A leucine set in a proline-rich loop is the most distinctive residue of this site on a CheW-like domain-containing protein from Bdellovibrionota. An 87-residue minibinder was mutated against this target, and each design was compared with the best one so far, called the baseline. All structures and effects on binding described here were inferred by computation, and none was observed in an experiment.

Target sequence: MSNSSNVTKQFSAFYLENRLYGIEVGRVQEVVRSMLMTPIPLAPDYVCGLINLRGQVATAIGLRQLFGFHSEIPQDLINIVCKVDGMLISFQVDEIGDVIEVSESEFEPTPQTISEDIRKFMQGVYKVSNSLMSAIDVDNIIKFLNNKLK

Starting binder: NKEILEKVKEEFAHIILQAIFQMAKGGSPLEFLEKHEEELEELLEELEREEDDDEDDEEDRELIQIAKDFLKGFSKIIKFFKKSRKQ

The predicted pose of the binder on its target:
């Protein structure tokens, strides 16, 4: 099952402000288009609301807001649904991309030119074809959310 | 007074987020939320009784209105969880 020699990884790629990001495919439950959200009063702006996914409750997290982006929020956001530590989280993203396969040889530490607000949620970057893909660390996002709750 | 309002807002949001995360750990979000709704209603009643203690009535009225708006949203969240469990 786990042959770790020359390990490759697959990422579900997506975009925020025309920049490429990815979440490991094994963490992604499904990708769905815009869904109605029940607002959470007084929640931080990155907690967009609650979504009913076929009777399951998912917490919608806005990645633009979490990363501190100030640009106008696009219409028709895409939901990347992940289950992390028993928690169902829907990440709101601008646009879904392809599934991208990378190898560990293409990995680099997160560049220092990326703000701390984003770097703390990244595993690092992978070189892909014409650009860099920022690999999201969903566990660090959950740790951040739990920290805010204490 | 403005620092107090922000701290109260943070505590309210924290309660709802805790309930959501408790659901991931097998807790009962409805019981947790309904208990806190009762506590918030009692707090609001107490705040309204004590409104006359301070010359800055506008700041007290703002706090009371924020609490009322929060309770309204809180009730919507409870209805959301009740509806989701039946589905």
């Amino acid at each position: 099952m786990s042959n770790s020699s020359n390990v490759t990884k697959q990422f579900s790629a997506f975009y925020l402000e025309n920049r490429l990001y990815g979440i490991e495919v094994g963490r992604v439950q499904e990708v769905v288009r815009s869904m109605l959200m029940t607002p959470i009063p007084l929640a931080p702006d990155y907690v967009c609301g609650l979504i009913n996914l076929r009777g399951q409750v998912a917490t919608a997290i806005g990645l633009r807001q979490l990363f501190g982006f100030h640009s106008e929020i696009p219409q028709d956001l895409i939901n990347i649904v992940c289950k992390v530590d028993g928690m169902l989280i829907s990440f709101q993203v601008d646009e879904i991309g392809d599934v991208i396969e990378v190898s560990e040889s293409e990995f680099e530490p997160t560049p220092q030119t990326i703000s701390e607000d984003i770097r703390k949620f990244m595993q690092g970057v992978y070189k892909v074809s014409n650009s860099l893909m920022s690999a999201i660390d969903v566990d660090n996002i959950i740790k951040f959310l739990n920290n805010k709750l204490k | 007074n403005k620092e107090i309002l922000e701290k109260v807002k943070e505590e309210f949001a924290h309660i709802i987020l805790q309930a959501i995360f408790q659901m991931a750990k097998g807790g009962s979000p409805l019981e947790f939320l309904e208990k806190h709704e009762e506590e918030l209603e009692e707090l609001l009643e107490e705040l309204e009784r004590e409104e006359d203690d301070d010359e800055d009535d506008e700041e007290d009225r703002e706090l009371i209105q924020i609490a009322k708006d929060f309770l309204k949203g809180f009730s919507k969240i409870i209805k959301f969880f009740k509806k989701s469990r039946k589905q």

The starting binder was the first baseline, and it could not be placed on the target with confidence. Mutations always refer to the binder.

## Design 1

A13->V/Q18->I/F81->R was predicted to diminish binding. It added branched hydrophobic side chains to helix 1 and exchanged an aromatic ring in helix 3 for a positive charge. Neither this design nor the baseline had a reliable binding mode, so contacts could not explain the drop.

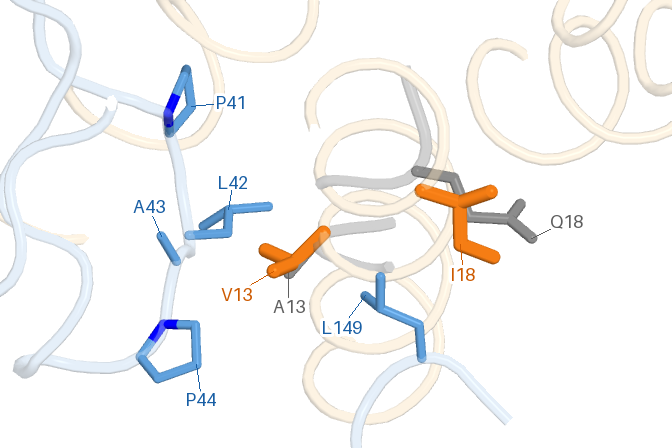
A13->V and Q18->I near target P41, L42, A43, P44 and L149, with old side chains in gray, new ones in orange and target residues in blue. Here and below, any dashes link polar atoms that lie close in one sampled model; a bond that most other predictions lack is treated as absent in the text.

## Design 2

I16->P/L17->A/Q87->E ranked lower. Proline tends to break a helix, and alanine removed much of the neighboring hydrophobic side chain, so helix 1 may have suffered. The terminal residue also gained a negative charge. Placement remained uncertain.

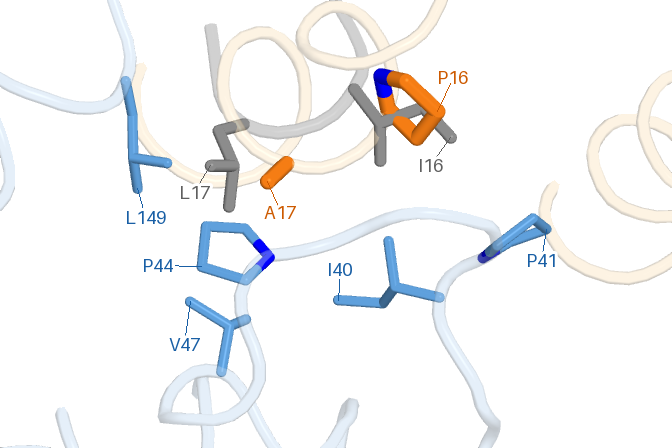
I16->P and L17->A with target I40, P41, P44, V47 and L149.

## Design 3

With I16->Q alone, predicted affinity was lower. There were no dependable contacts to compare, but the result suggested that this helix 1 position preferred a hydrophobic side chain to a polar amide.

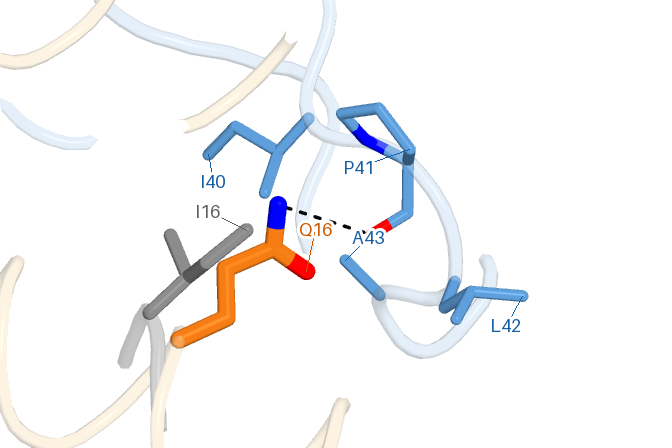
I16->Q beside target I40, P41, L42 and A43.

## Design 4

A24->N/F70->M/F74->M left predicted binding about the same. Helix 1 gained an amide, while two rings in helix 3 became flexible but still nonpolar methionines. The binding mode was unresolved, and the starting binder remained the baseline.

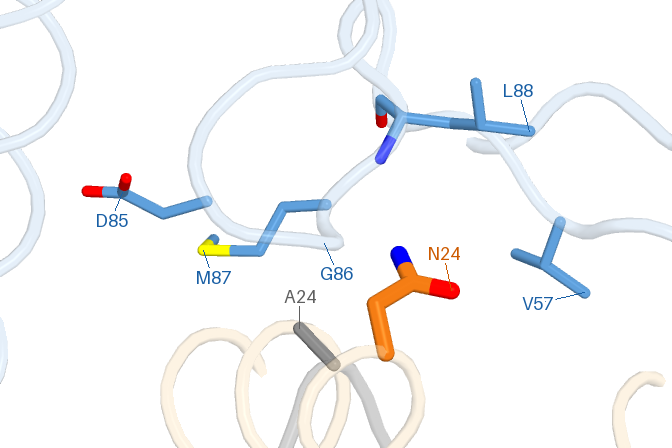
A24->N with target V57, D85, G86, M87 and L88.

## Design 5

I16->Q/F70->N/F74->Q was a poorer predicted binder, again without a reliable placement. Hydrophobic residues on helices 1 and 3 all became amides. Since I16->Q had been unfavorable by itself, the cost of the helix 3 mutations was unclear.

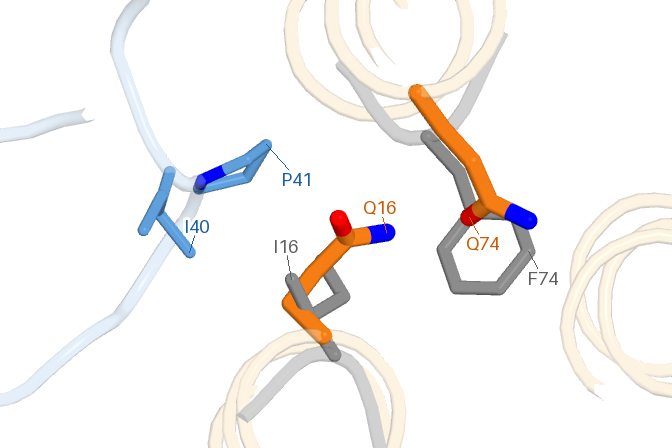
I16->Q and F74->Q near target I40 and P41.

## Design 6

L17->Q weakened predicted binding. Glutamine suits a helix well, so the loss of leucine's nonpolar surface from helix 1 was a likelier cause than backbone strain. No trustworthy contacts were available to check this.

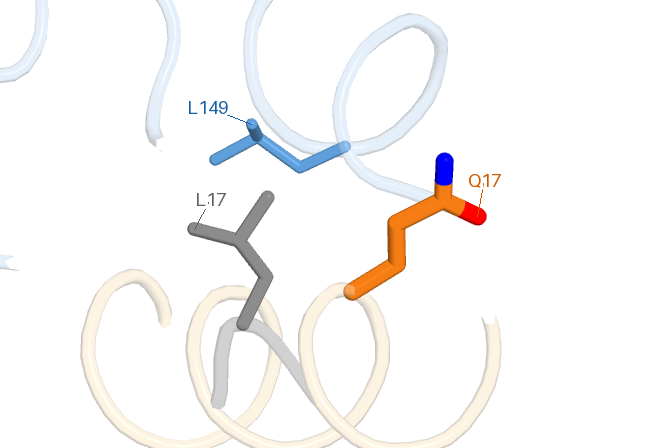
L17->Q near target L149, with the old binder laid onto the new pose.

## Design 7

K9->R/L17->M/F80->M also ranked lower. These mutations kept the charge at position 9 and the nonpolar character at 17 and 80, while changing their shapes. With the complex still uncertain, the decline had no structural explanation.

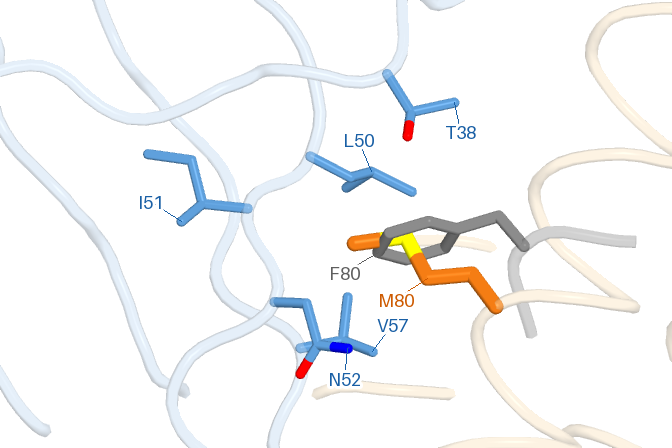
F80->M among target T38, L50, I51, N52 and V57.

## Design 8

F12->L was predicted to boost binding greatly. The binder now had a confident placement, with L12 of helix 1 resting against L42, the leucine in the target's loop. Leucine is smaller than phenylalanine but still hydrophobic, and it may have fitted where the rigid ring could not. This design became the baseline.

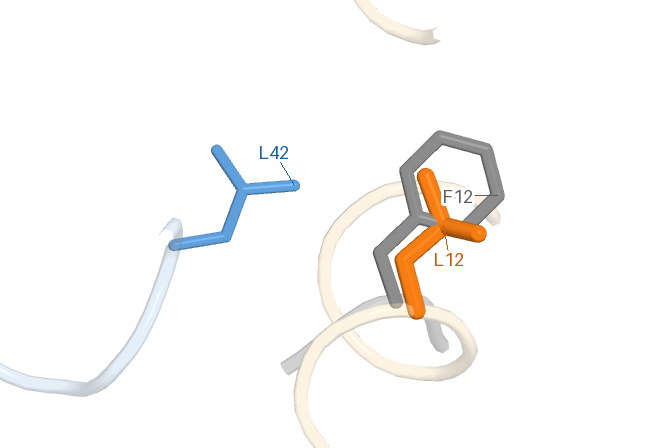
F12->L next to target L42.

## Design 9

K25->R made predicted binding much weaker. Neither lysine nor arginine at this helix 1 position kept a steady contact with the target, and both are positively charged. The contacts did not account for so large a loss, and the mutation was dropped.

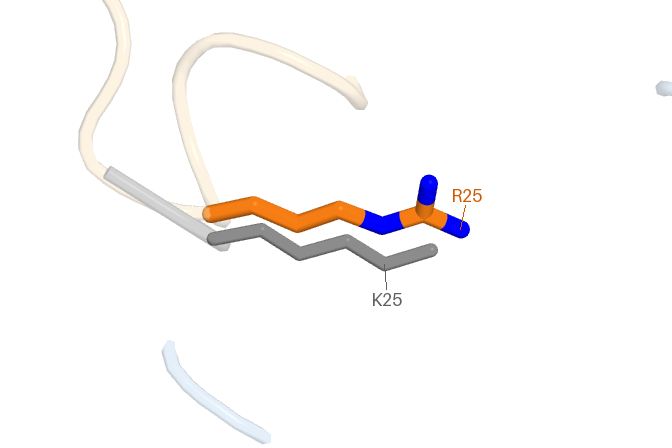
K25->R, with no target residue close enough to be drawn.

## Design 10

F21->L/A24->G/F74->L ranked about level with the baseline and was not kept. Binder F21 had lain against target M87, L145 and L149, whereas L21 reached only L149. Glycine at 24 reduced alanine's contact with target M87 to a light touch on D85, G86 and M87. Position 74 grazed target P41 with either side chain. The combination was tolerated, suggesting that these rings were dispensable.

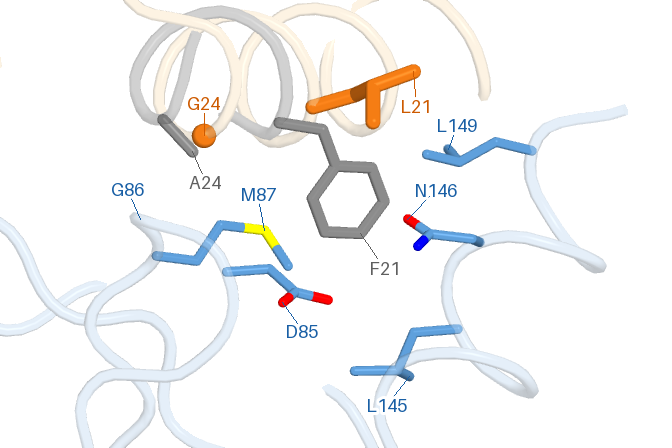
F21->L and A24->G with target D85, G86, M87, L145, N146 and L149.

## Design 11

A13->W/F21->L/S84->A gave a far higher predicted affinity. Binder A13 had reached only target L42, but W13 extended across L42, A43, P44 and V47. A broad indole ring is well suited to covering such a nonpolar, proline-containing surface. L21 retained target M87 and L149 and exchanged L145 for N146. Position 84 in helix 3 still only brushed target N52, G55 and V57.

The tryptophan was the most plausible source of the gain, although it was never tested alone. All three mutations were carried into the new baseline.

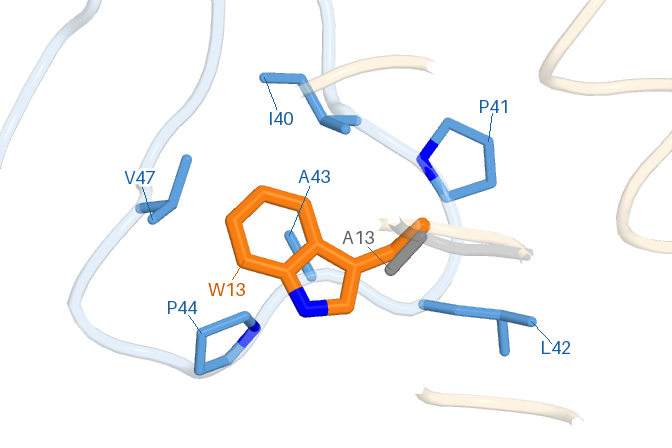
A13->W against target I40, P41, L42, A43, P44 and V47.

## Design 12

W13->A/K25->R/I66->L was a much poorer predicted binder. Position 13 lost target A43, P44 and V47, keeping only L42. Binder H14, Q18 and L21 also lost packing against the target's helix at K148, L149 and N146, respectively.

The gains did not compensate: L66 pressed more closely on target L42, I20 reached target I40, R25 skimmed target G86, and H14 formed a hydrogen bond to the backbone of target L149. The result fitted an important role for W13, but K25->R had already been very costly alone.

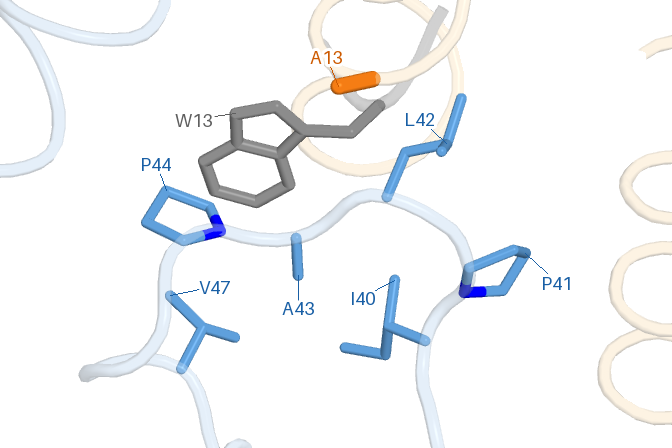
W13->A beside target I40, P41, L42, A43, P44 and V47.

## Design 13

I15->L/M23->L/F80->V made little difference to predicted affinity, and the baseline stayed. Position 15 had no lasting target contact in either form, while L23 only grazed the target's V57, against which methionine had rested. In helix 3, V80 kept target T38, L50 and V57 but lost I51 and N52. Binder H14 also lost target K148, and L21 lost M87. A smaller hydrophobic residue at 80 appeared sufficient in this combination.

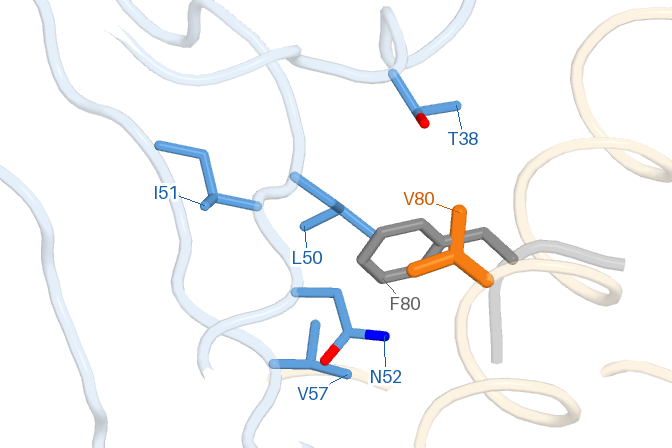
F80->V among target T38, L50, I51, N52 and V57.

## Design 14

G73->S/I77->K/Q87->E was predicted to diminish binding sharply, and the binder could no longer be placed reliably. In the baseline, I77 of helix 3 sat against target I40, P41 and L50, where a lysine's charge would be hard to accommodate. G73 lay just beside target P41, possibly leaving little room for serine. Q87 had hydrogen-bonded to target N52 and the backbone of G55, and glutamate lacks its amide donor. Any of these could have contributed.

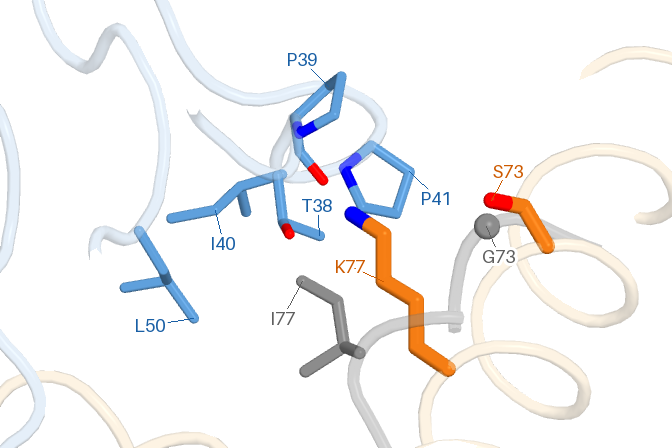
I77->K and G73->S near target T38, P39, I40, P41 and L50, with the variant laid onto the earlier design's pose.

## Design 15

L12->S/I16->Q/Q18->V ranked far lower, and its binding mode became uncertain. Binder L12 had covered target L42, I16 had covered I40 and P41, and Q18 had leaned on L149. Polar residues at 12 and 16 probably deprived the target's loop of hydrophobic partners, consistent with designs 3 and 8. The effect of the valine could not be separated out.

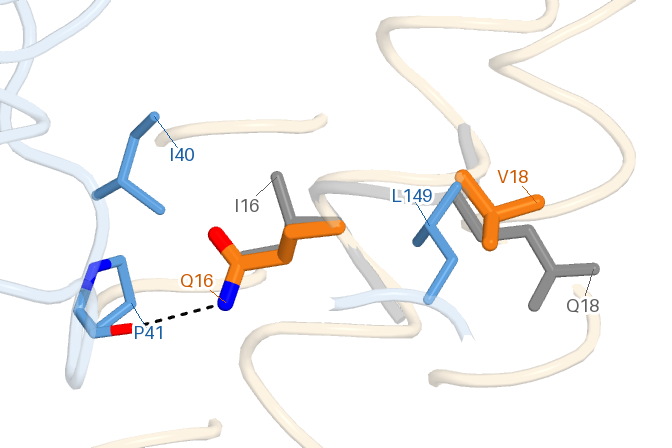
I16->Q and Q18->V with target I40, P41 and L149.

## Design 16

For H14->Y/I20->N/I77->W, predicted binding was far weaker, with no dependable placement. Binder H14 had lain along target K148 and L149, while I20 and I77 both met target L50. Asparagine put a polar group at that nonpolar contact, and tryptophan may have been too bulky for the space by target I40 and P41. Tyrosine also enlarged position 14, so no single cause was established.

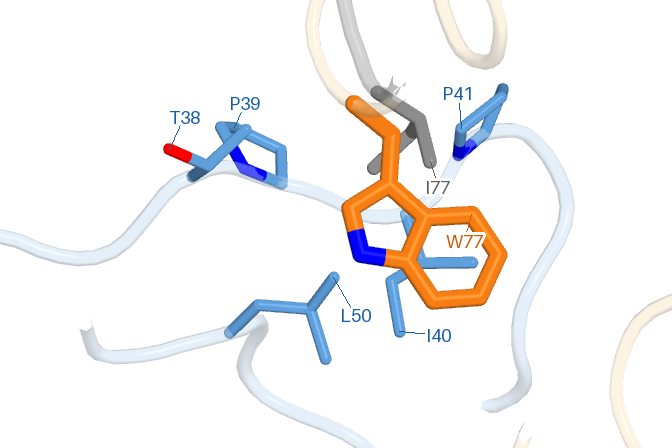
I77->W near target T38, P39, I40, P41 and L50, with the variant laid onto the earlier design's pose.

## Design 17

L17->Q/A24->V/K83->E lowered predicted affinity substantially. The binder shifted on the target: Q17 lost leucine's contact with target L149, and E83 lost lysine's slight contact with N52. Position 24 moved from target G86 and M87 to V47 and L149, with a backbone hydrogen bond to T59. Binder I16 and I20 picked up target L42, and I20 also reached A43, but K9 and L12 left L42 and W13 left A43. The polar residue at 17, unfavorable in design 6 too, and the larger one at 24 may both have disturbed the original fit.

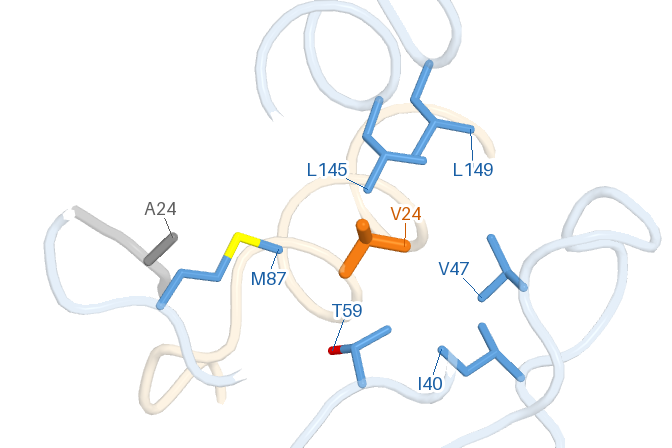
A24->V with target I40, V47, T59, M87, L145 and L149, with the old binder laid onto the new pose.

## What the predictions favored

The best design overall was design 11, which carried F12->L/A13->W/F21->L/S84->A. It ranked far higher than the starting binder and had a confident predicted interface.

Final binder: NKEILEKVKEELWHIILQAILQMAKGGSPLEFLEKHEEELEELLEELEREEDDDEDDEEDRELIQIAKDFLKGFSKIIKFFKKARKQ

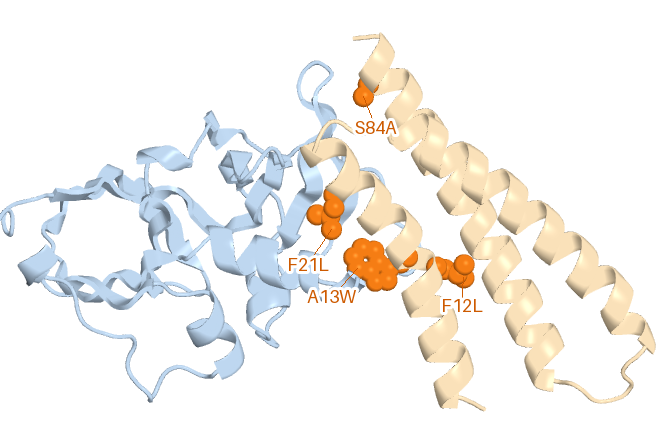
The whole final complex, with the target in pale blue, the binder in pale orange and side chains that differ from the start as orange spheres.

The predictions favored hydrophobic cover for the target's loop from I40 to P44. Leucine at binder position 12, against target L42, had the clearest support from a single mutation. Tryptophan at 13 and isoleucine at 16 extended that cover, assisted by K9, F70 and I77.

On the target's strands, L50 and V57 were met by nonpolar binder residues at 20, 23, 77, 80 and 81, while binder Q87 supplied hydrogen bonds to target N52 and G55. Target L149 was surrounded by binder H14, L17, Q18 and L21, and the small A24 fitted against target G86 and M87. Smaller hydrophobic residues were tolerated at binder positions 21, 23, 74 and 80 in the combinations tried.

The predictions argued against phenylalanine at 12, glutamine at 16 or 17, and arginine at 25, the last for no evident reason. With less certainty, because they came with other mutations, they also disfavored polar residues at 12 and 20, a charged or very large residue at 77, and valine at 24.